# A nanobody against a DUF4440 domain-containing protein

The surface covered by this nanobody (VHH) spanned helices, strands and connecting loops of a DUF4440 domain-containing protein from Actinomycetes, and mixed hydrophobic side chains with charged ones. Nothing here was measured: the structures and all effects on binding came from structure prediction and are presumably reasonable guesses.

Target sequence: MTAREEVVRHHRVIERWLSGEPGQEFAEFERAHADAFTLTGPDGRTLEREQVMRQVRDLRGAAPGLRIEIRDVRVVAESGPLLVAAYQEWQEGGARRSTVVFRRAGEELRWLHLQETWLNPPA

Starting nanobody: QVQLVESGGGLVQAGDSLRLSCAASGRTSSINVMAWFRQAPGKEREFVAAIDWRSGKQYYADSVRGRFTISKDNAKNTVNLRMNSLKSEDTAIYYCAAAKGGGNIWFIFPNNYDYWGQGTQVTVSS

Folding the sequences together gives this model.
Amino acid sequence: MTAREEVVRHHRVIERWLSGEPGQEFAEFERAHADAFTLTGPDGRTLEREQVMRQVRDLRGAAPGLRIEIRDVRVVAESGPLLVAAYQEWQEGGARRSTVVFRRAGEELRWLHLQETWLNPPA
Amino acid sequence: QVQLVESGGGLVQAGDSLRLSCAASGRTSSINVMAWFRQAPGKEREFVAAIDWRSGKQYYADSVRGRFTISKDNAKNTVNLRMNSLKSEDTAIYYCAAAKGGGNIWFIFPNNYDYWGQGTQVTVSS
Repeated sequence: MTAREEVVRHHRVIERWLSGEPGQEFAEFERAHADAFTLTGPDGRTLEREQVMRQVRDLRGAAPGLRIEIRDVRVVAESGPLLVAAYQEWQEGGARRSTVVFRRAGEELRWLHLQETWLNPPA
Repeated sequence: QVQLVESGGGLVQAGDSLRLSCAASGRTSSINVMAWFRQAPGKEREFVAAIDWRSGKQYYADSVRGRFTISKDNAKNTVNLRMNSLKSEDTAIYYCAAAKGGGNIWFIFPNNYDYWGQGTQVTVSS
């Protein structure tokens, strides 16, 4: 599993969950995240794994018609079990630049930390 | 600046209905999305519903879809949340929020909102 493949796969999972596509399981989203996962958003606030899982679980179908496009995935560094990648997430109404720290788990990459900023900040 | 003031909270019985209102004042022309979040004791603030101010498109958390309705009143710069079939699990402080920025996925997360009200308590007894 390459970083690009995992970034794309993961955003397809959340896209299907939030748009309400039948058959998408929350467990697939949840399983992608390491136990110590944290998310820092553009406002600088950091959420713990359980906070993220609880929020996203309750949002099935909250965004009908959601489409997420991933651009410019780049591996920043690799060392031992860690891989750091950067990418852009594009949606209607805006884009974010993201940095992710992955932890390798066999052939899979687990999301350990995600930090995002606005690519085009709101006015 | 924008100020948001919630009203309409209270104590009700399970199965009852309640209507919350949020009045926006100040430089409201910059607002693109208004939303309701809620926070139960010991938990983080969670998304309830949002409305795109321009289009009127509505968004709901799964736990409230079919029971709650968000609506707007452009003349009064007010957003409303009509809550039907209330459950004890709906007990929380309900917060109104407004954002200058748009984007469908990002409005469901609290860290994307620029303005917050002080909250109104909703308590649902069994």

Numbering runs sequentially along each chain and follows no antibody scheme. Replacements were always in the binder, and each mutant was made from, and compared with, the best design so far.

## CDR3 against the target's strands and loops

The first mutant was N111->D, at a CDR3 asparagine that lay against target D43 and R45. It was predicted to impair binding. The complex could not be modelled with confidence, so repulsion between the new carboxylate and target D43 was only a possible cause.

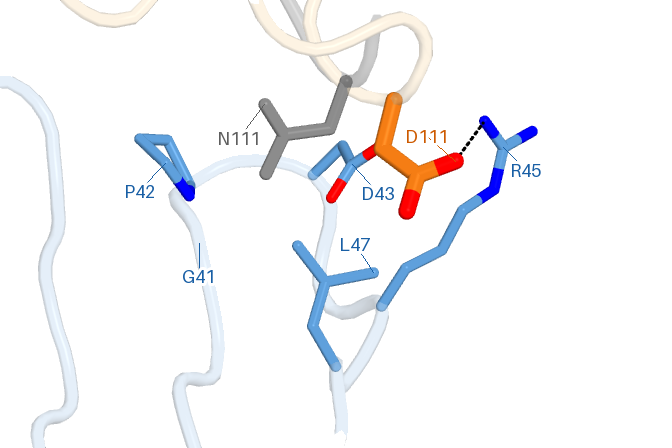
N111->D near target D43 and R45, with the old side chain in gray, the new one in orange and target residues in blue. Here and below, any dashes link polar atoms that lie close in one sampled model; only those that persist from model to model count as bonds in the text.

W106->L replaced a tryptophan that rested on target E89, Q91, G94, A95, R96 and W118. This mutant ranked worse and had no reliable placement. Leucine probably could not cover the surface reached by the broad indole ring.

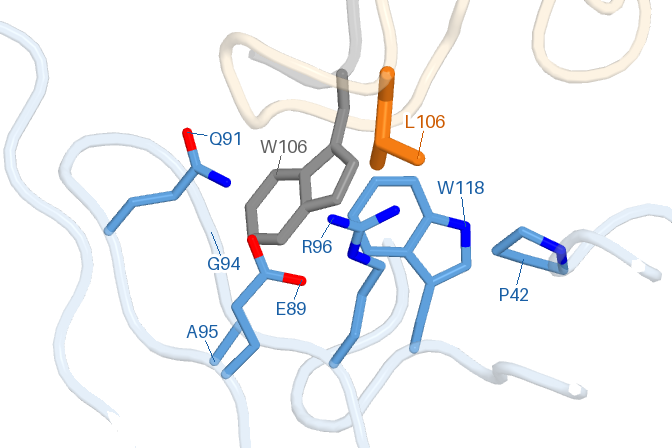
W106->L with target E89, Q91, R96 and W118.

G103->N, W106->L and N111->K came together, altering a glycine that grazed target E92 and G93, the same tryptophan, and the asparagine beside target D43 and R45. The combination was expected to reduce affinity. Its binding mode was uncertain, and since W106->L had been unfavorable alone, little could be learned about the other two.

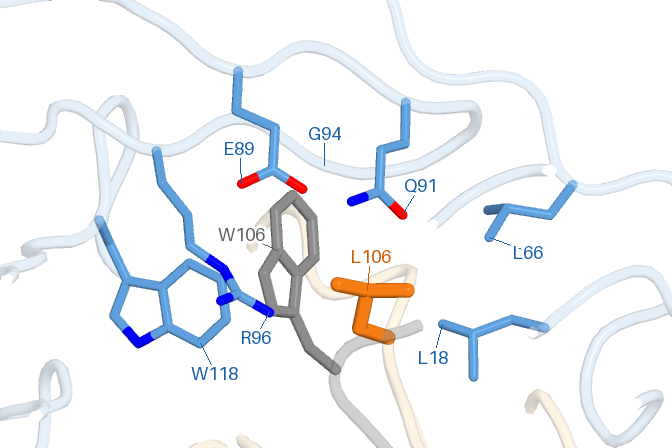
W106->L in the triple mutant, with target Q91, R96 and W118.

## CDR2 and CDR3 along the target's helices and loops

The next mutant combined Y59->D, N104->P and F109->M. Y59, in CDR2, had leaned on target A63, N104 had brushed target Q91 and E92, and F109 had met target V56. The set was expected to hurt, and no dependable complex emerged. Losing either aromatic ring or stiffening the loop with proline could have been responsible.

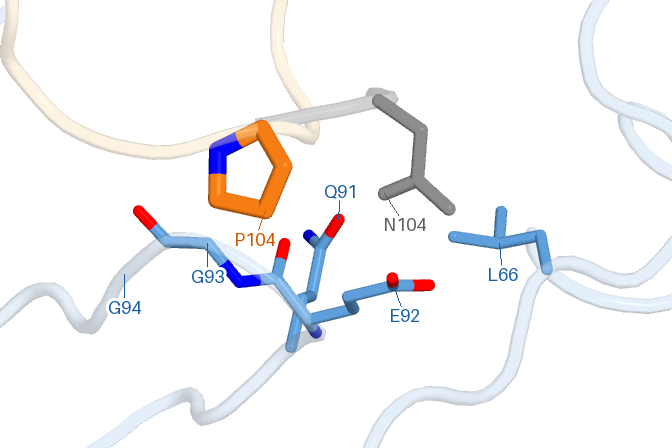
N104->P near target Q91, E92 and G93, with the mutant overlaid on the earlier design's pose.

K100->L, I105->V and N111->D were tried together. K100 had no consistent partner, and N111 adjoined target D43 and R45. I105 touched target L18, L66 and Q91, with a backbone hydrogen bond to Q91. The ranking was essentially unchanged, and the starting design was kept.

L100 also stayed off the target, while V105 touched target A63, L66 and Q91 without the hydrogen bond. D111 sat against target P42 and the like-charged D43, but formed a salt bridge with target R96. Binder F109 lost target V56, and binder N112 lost its bond to R96. Gains and losses may have cancelled, so aspartate at 111 was not unfavorable in every setting.

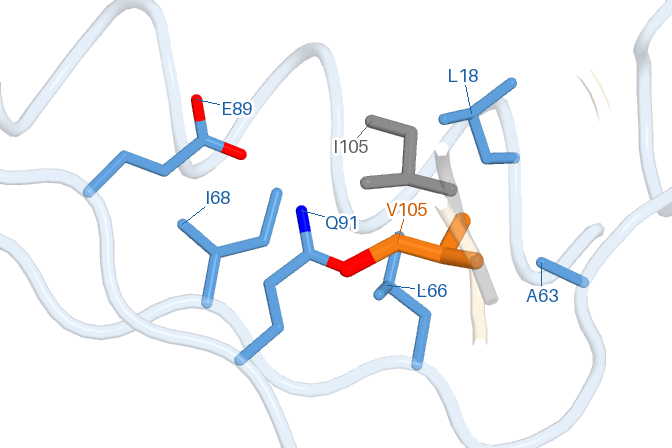
I105->V among target L18, A63, L66 and Q91.

F109->V shortened the side chain that met target V56. Binding was predicted to suffer, and the nanobody's position became uncertain. A short, branched valine may have been unable to reach the hydrophobic surface there.

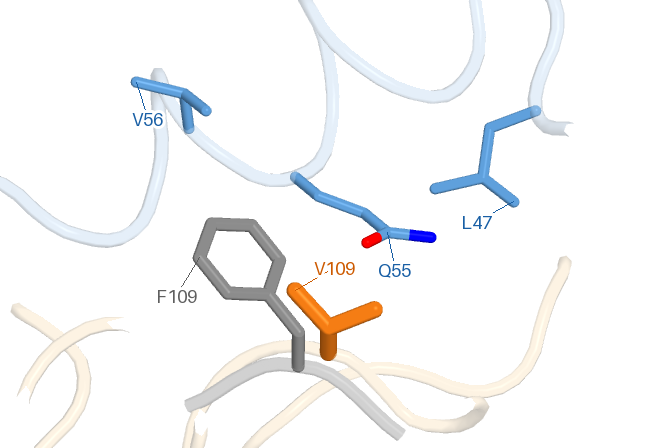
F109->V beside target L47, Q55 and V56.

G102->V, I105->V and N112->F changed a glycine skimming target G93, the isoleucine against target L18, L66 and Q91, and an asparagine hydrogen-bonded to target R96. This mutant ranked worse, with no trustworthy structure to inspect. Phenylalanine cannot make the asparagine's side-chain bond and valine restricts a backbone more than glycine does, but neither effect was isolated.

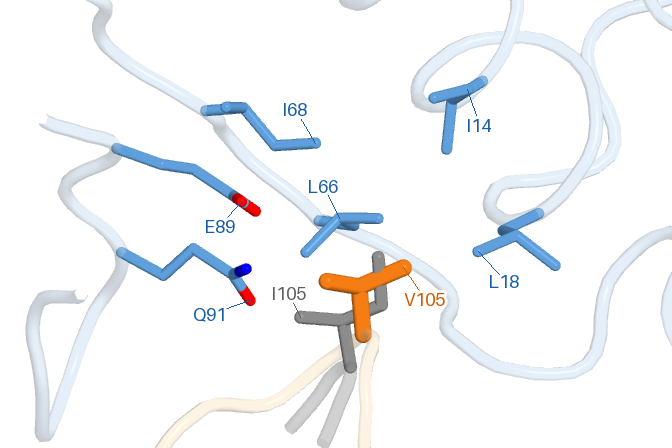
I105->V in the triple mutant, with target L18, L66 and Q91.

I105->A trimmed that same isoleucine, the neighbor of target L18, L66 and Q91, to a methyl group. It was predicted to improve binding, and this mutant became the best design so far. A105 kept target L66 and the backbone bond to Q91, while binder I108 gained target A62 and binder F109 gained target L59. The smaller residue probably let the rest of CDR3 settle more closely.

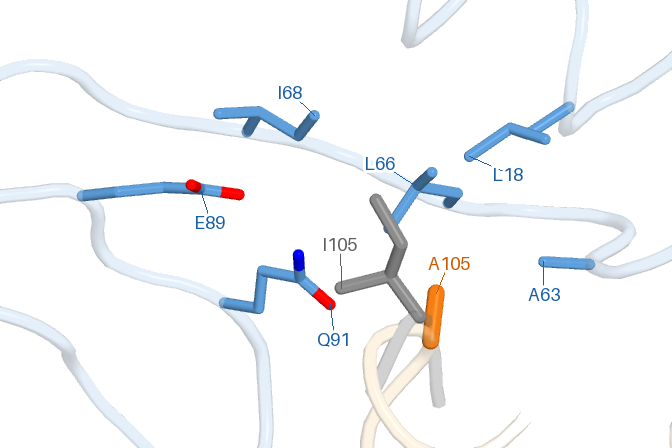
I105->A with target L18, L66 and Q91.

## The CDR3 glycines and the CDR2 tyrosine

With A105 in place, G103->P replaced a glycine in light contact with target E92 and G93. The mutant ranked far worse and could not be placed reliably. Proline restricts the backbone and lacks an amide hydrogen, so it may have prevented a loop shape that glycine allowed.

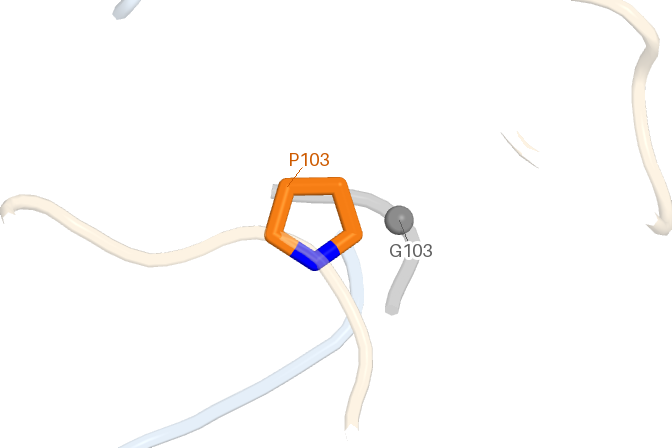
G103->P overlaid on the earlier design's pose, with no target residue close enough to be drawn.

Y59->Q exchanged the ring lying on target A63 for a flexible, polar side chain. A large loss of affinity was expected. No convincing complex was obtained, but a flat ring plausibly covered this small nonpolar spot better than an amide could.

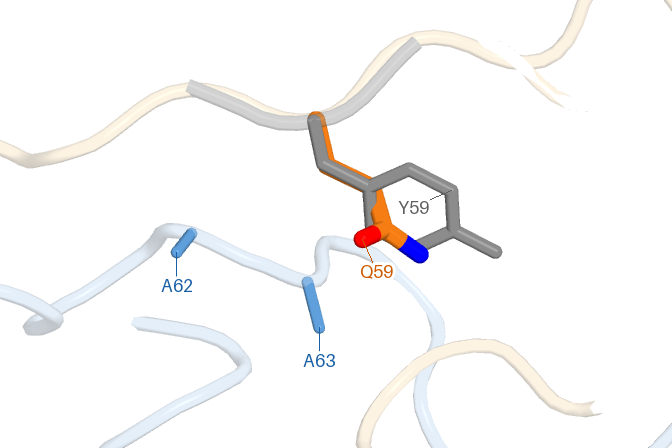
Y59->Q beside target A62 and A63.

G103->P returned alongside N104->D and F107->Y. The glycine bordered target E92 and G93, N104 now lay on target Q91 and hydrogen-bonded to the G93 backbone, and F107 touched target W118. Together they were predicted to impair binding severely, and the arrangement of the chains was unclear. The proline alone could have accounted for this, leaving the other replacements unjudged.

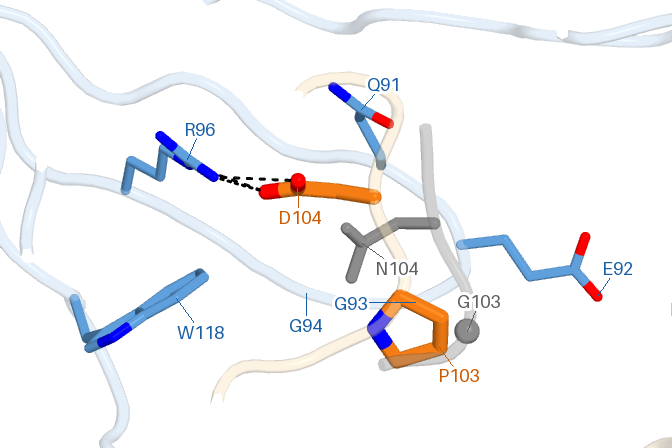
N104->D and G103->P with target Q91, E92, G93 and W118.

Y59->V put a small hydrophobic residue in place of the tyrosine on target A63. It ranked far worse, without a well-defined binding mode. Taken with the glutamine result, this suggested that the ring's size and shape mattered, and that hydrophobicity alone was not enough.

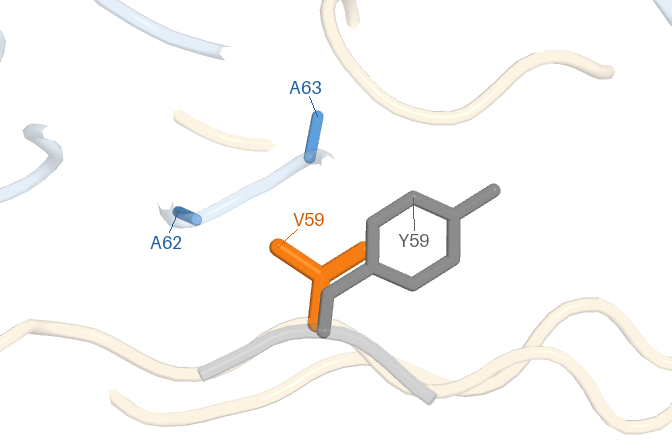
Y59->V beside target A62 and A63.

## CDR3 at the target's leucines and neighboring strands

N104->G, I108->L and F109->L were made at once. N104 had engaged target Q91 and the G93 backbone, I108 had lain against target L18, L59 and A62, and F109 had touched target L59. The mutant was expected to enhance affinity greatly and became the best design so far.

G104 only grazed target Q91 and E92, L108 kept the isoleucine's partners, and L109 moved to target L47. Binder P110 also reached L47, binder N111 gained a hydrogen bond to the target L39 backbone, and the backbone of framework R45 bonded to target Q55. A more flexible loop with reshaped hydrophobic side chains may have seated better, though no single replacement could be credited.

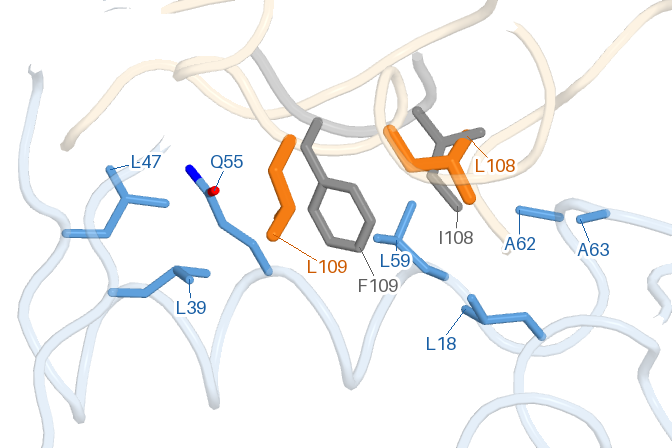
I108->L and F109->L with target L18, L47, L59 and A62.

Y59->Q, G104->D and N111->Y followed. Y59 covered target A62 and A63, and G104 skirted target Q91 and E92. N111 hydrogen-bonded to the backbone of target L39 and R45 while touching G41, R45 and L47. This combination was expected to hurt badly.

Q59 hardly reached the alanines, and D104 made a backbone bond to target Q91 but lay near the like-charged E92. Y111 touched target L39, G41, P42 and L47 and bonded to E116, giving up the asparagine's backbone bonds. Binder R45, K57 and R65 lost contacts with target Q55, P64 and G61 respectively, although binder L109 gained Q55. Y59->Q was a likely contributor, given its earlier result alone.

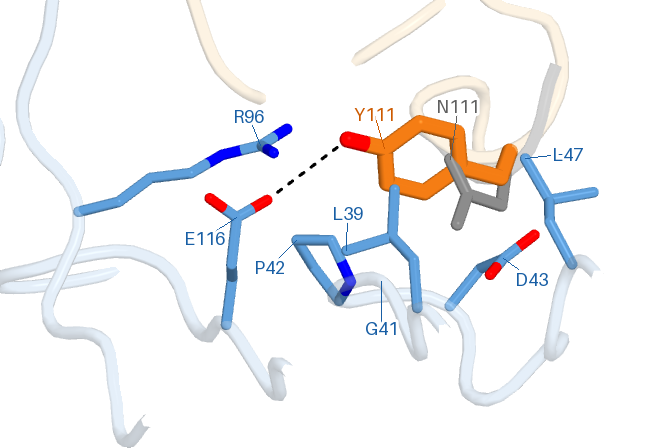
N111->Y with target L39, G41, P42, L47 and E116.

L108->V shortened the leucine that spanned target L18, L59 and A62. Predicted binding fell sharply. V108 retained only target L59, which suggested that the position needed the longer reach of leucine or isoleucine.

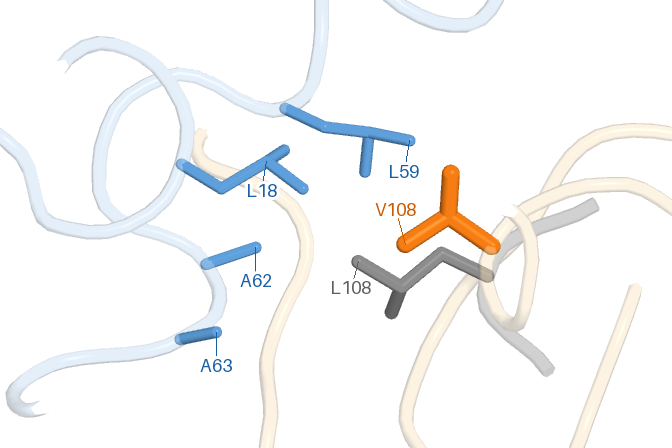
L108->V with target L18, L59 and A62.

## The C-terminal half of CDR3

Y113->W enlarged an aromatic residue that made only glancing contact with target D43. The mutant ranked better and took over as the best design so far. W113 touched D43 just as lightly, so its own contacts did not explain the gain.

Elsewhere, the backbone of binder G103 bonded to target R96. Binder A105 traded target L66 and Q91 for contact with I14 and a backbone bond to E89, while binder W106 lost a hydrogen bond to E89. The larger ring may have acted indirectly, by reshaping CDR3.

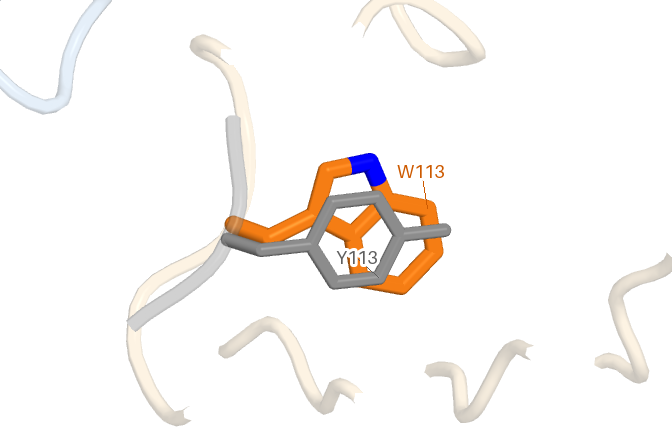
Y113->W, with no target residue close enough to be drawn.

N112->D put a negative charge on the residue hydrogen-bonded to target R96. It was expected to reduce affinity substantially. D112 formed a salt bridge with R96, so the contacts offered no clear explanation. Stripping water from a carboxylate may have cost more than the ion pair returned.

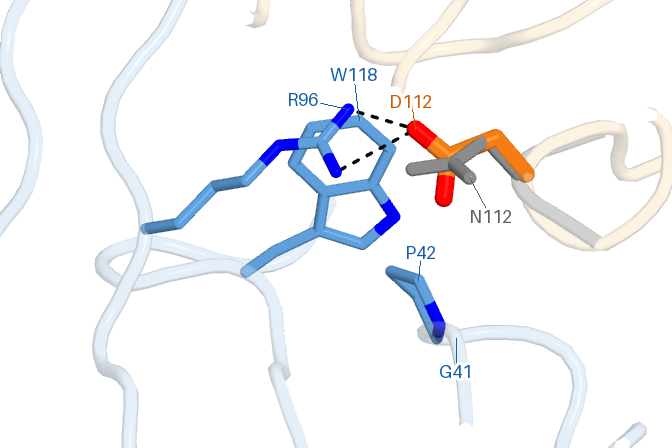
N112->D with target G41, P42, R96 and W118.

L109->G removed the side chain resting on target L47. The mutant ranked far worse. G109 had no lasting contact and the nanobody shifted, losing the backbone bonds from binder R45 to target Q55 and from binder G103 to target R96. New contacts with target Q51, L66 and E92 apparently did not compensate, suggesting that the leucine helped anchor the loop.

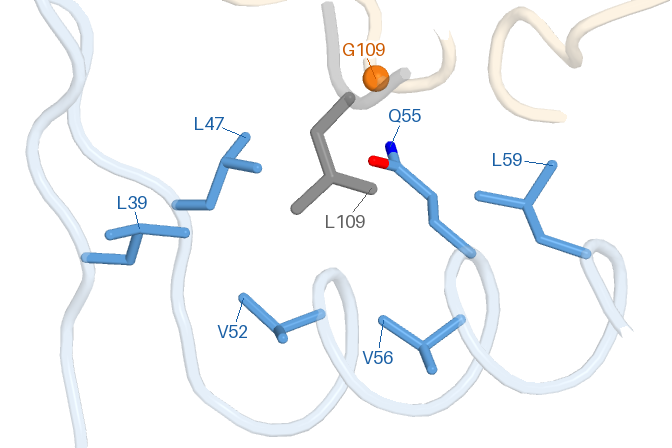
L109->G with target L39, L47, V56 and L59.

## The interface as a whole

The best design overall carried N104->G, I105->A, I108->L, F109->L and Y113->W. It ranked far better than the start, and its interface was predicted with confidence.

Final nanobody: QVQLVESGGGLVQAGDSLRLSCAASGRTSSINVMAWFRQAPGKEREFVAAIDWRSGKQYYADSVRGRFTISKDNAKNTVNLRMNSLKSEDTAIYYCAAAKGGGGAWFLLPNNWDYWGQGTQVTVSS

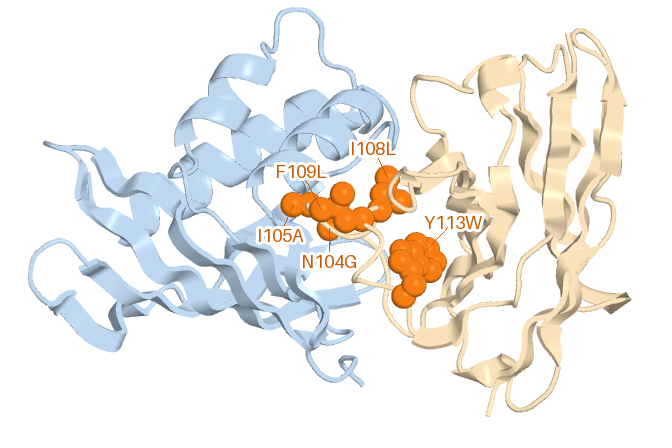
The final complex, with the target in pale blue, the binder in pale orange and the side chains that differ from the start as orange spheres.

The predictions favored a CDR3 that presented substantial hydrophobic side chains to the target. Tryptophan at binder 106 ended up against target I14, F29, L39 and L114, a different patch from where it began. Leucines at 108 and 109 met target L59 and L47, and tyrosine at CDR2 position 59 covered target A62 and A63. Nearby, the predictions favored small residues, with glycine at 103 and alanine at 105 bonding through their backbones to target R96 and E89. Glycine at 104 was supported only in combination, while tryptophan at 113 was preferred despite little direct contact.

Neutral asparagines at binder 111 and 112 suited the polar contacts, the first with the backbone around target L39 and R45 and the second with R96. Outside CDR3, binder E44 paired with target R54, and binder K57 and R65 bonded to the target loop from R60 to P64, although these positions were never varied.

The predictions argued against shrinking binder 106, replacing the ring at 59, cutting 108 or 109 down to valine or less, and putting proline at 103. They also disfavored aspartate at 112, even with a salt bridge available, and gave no reason to prefer it at 111.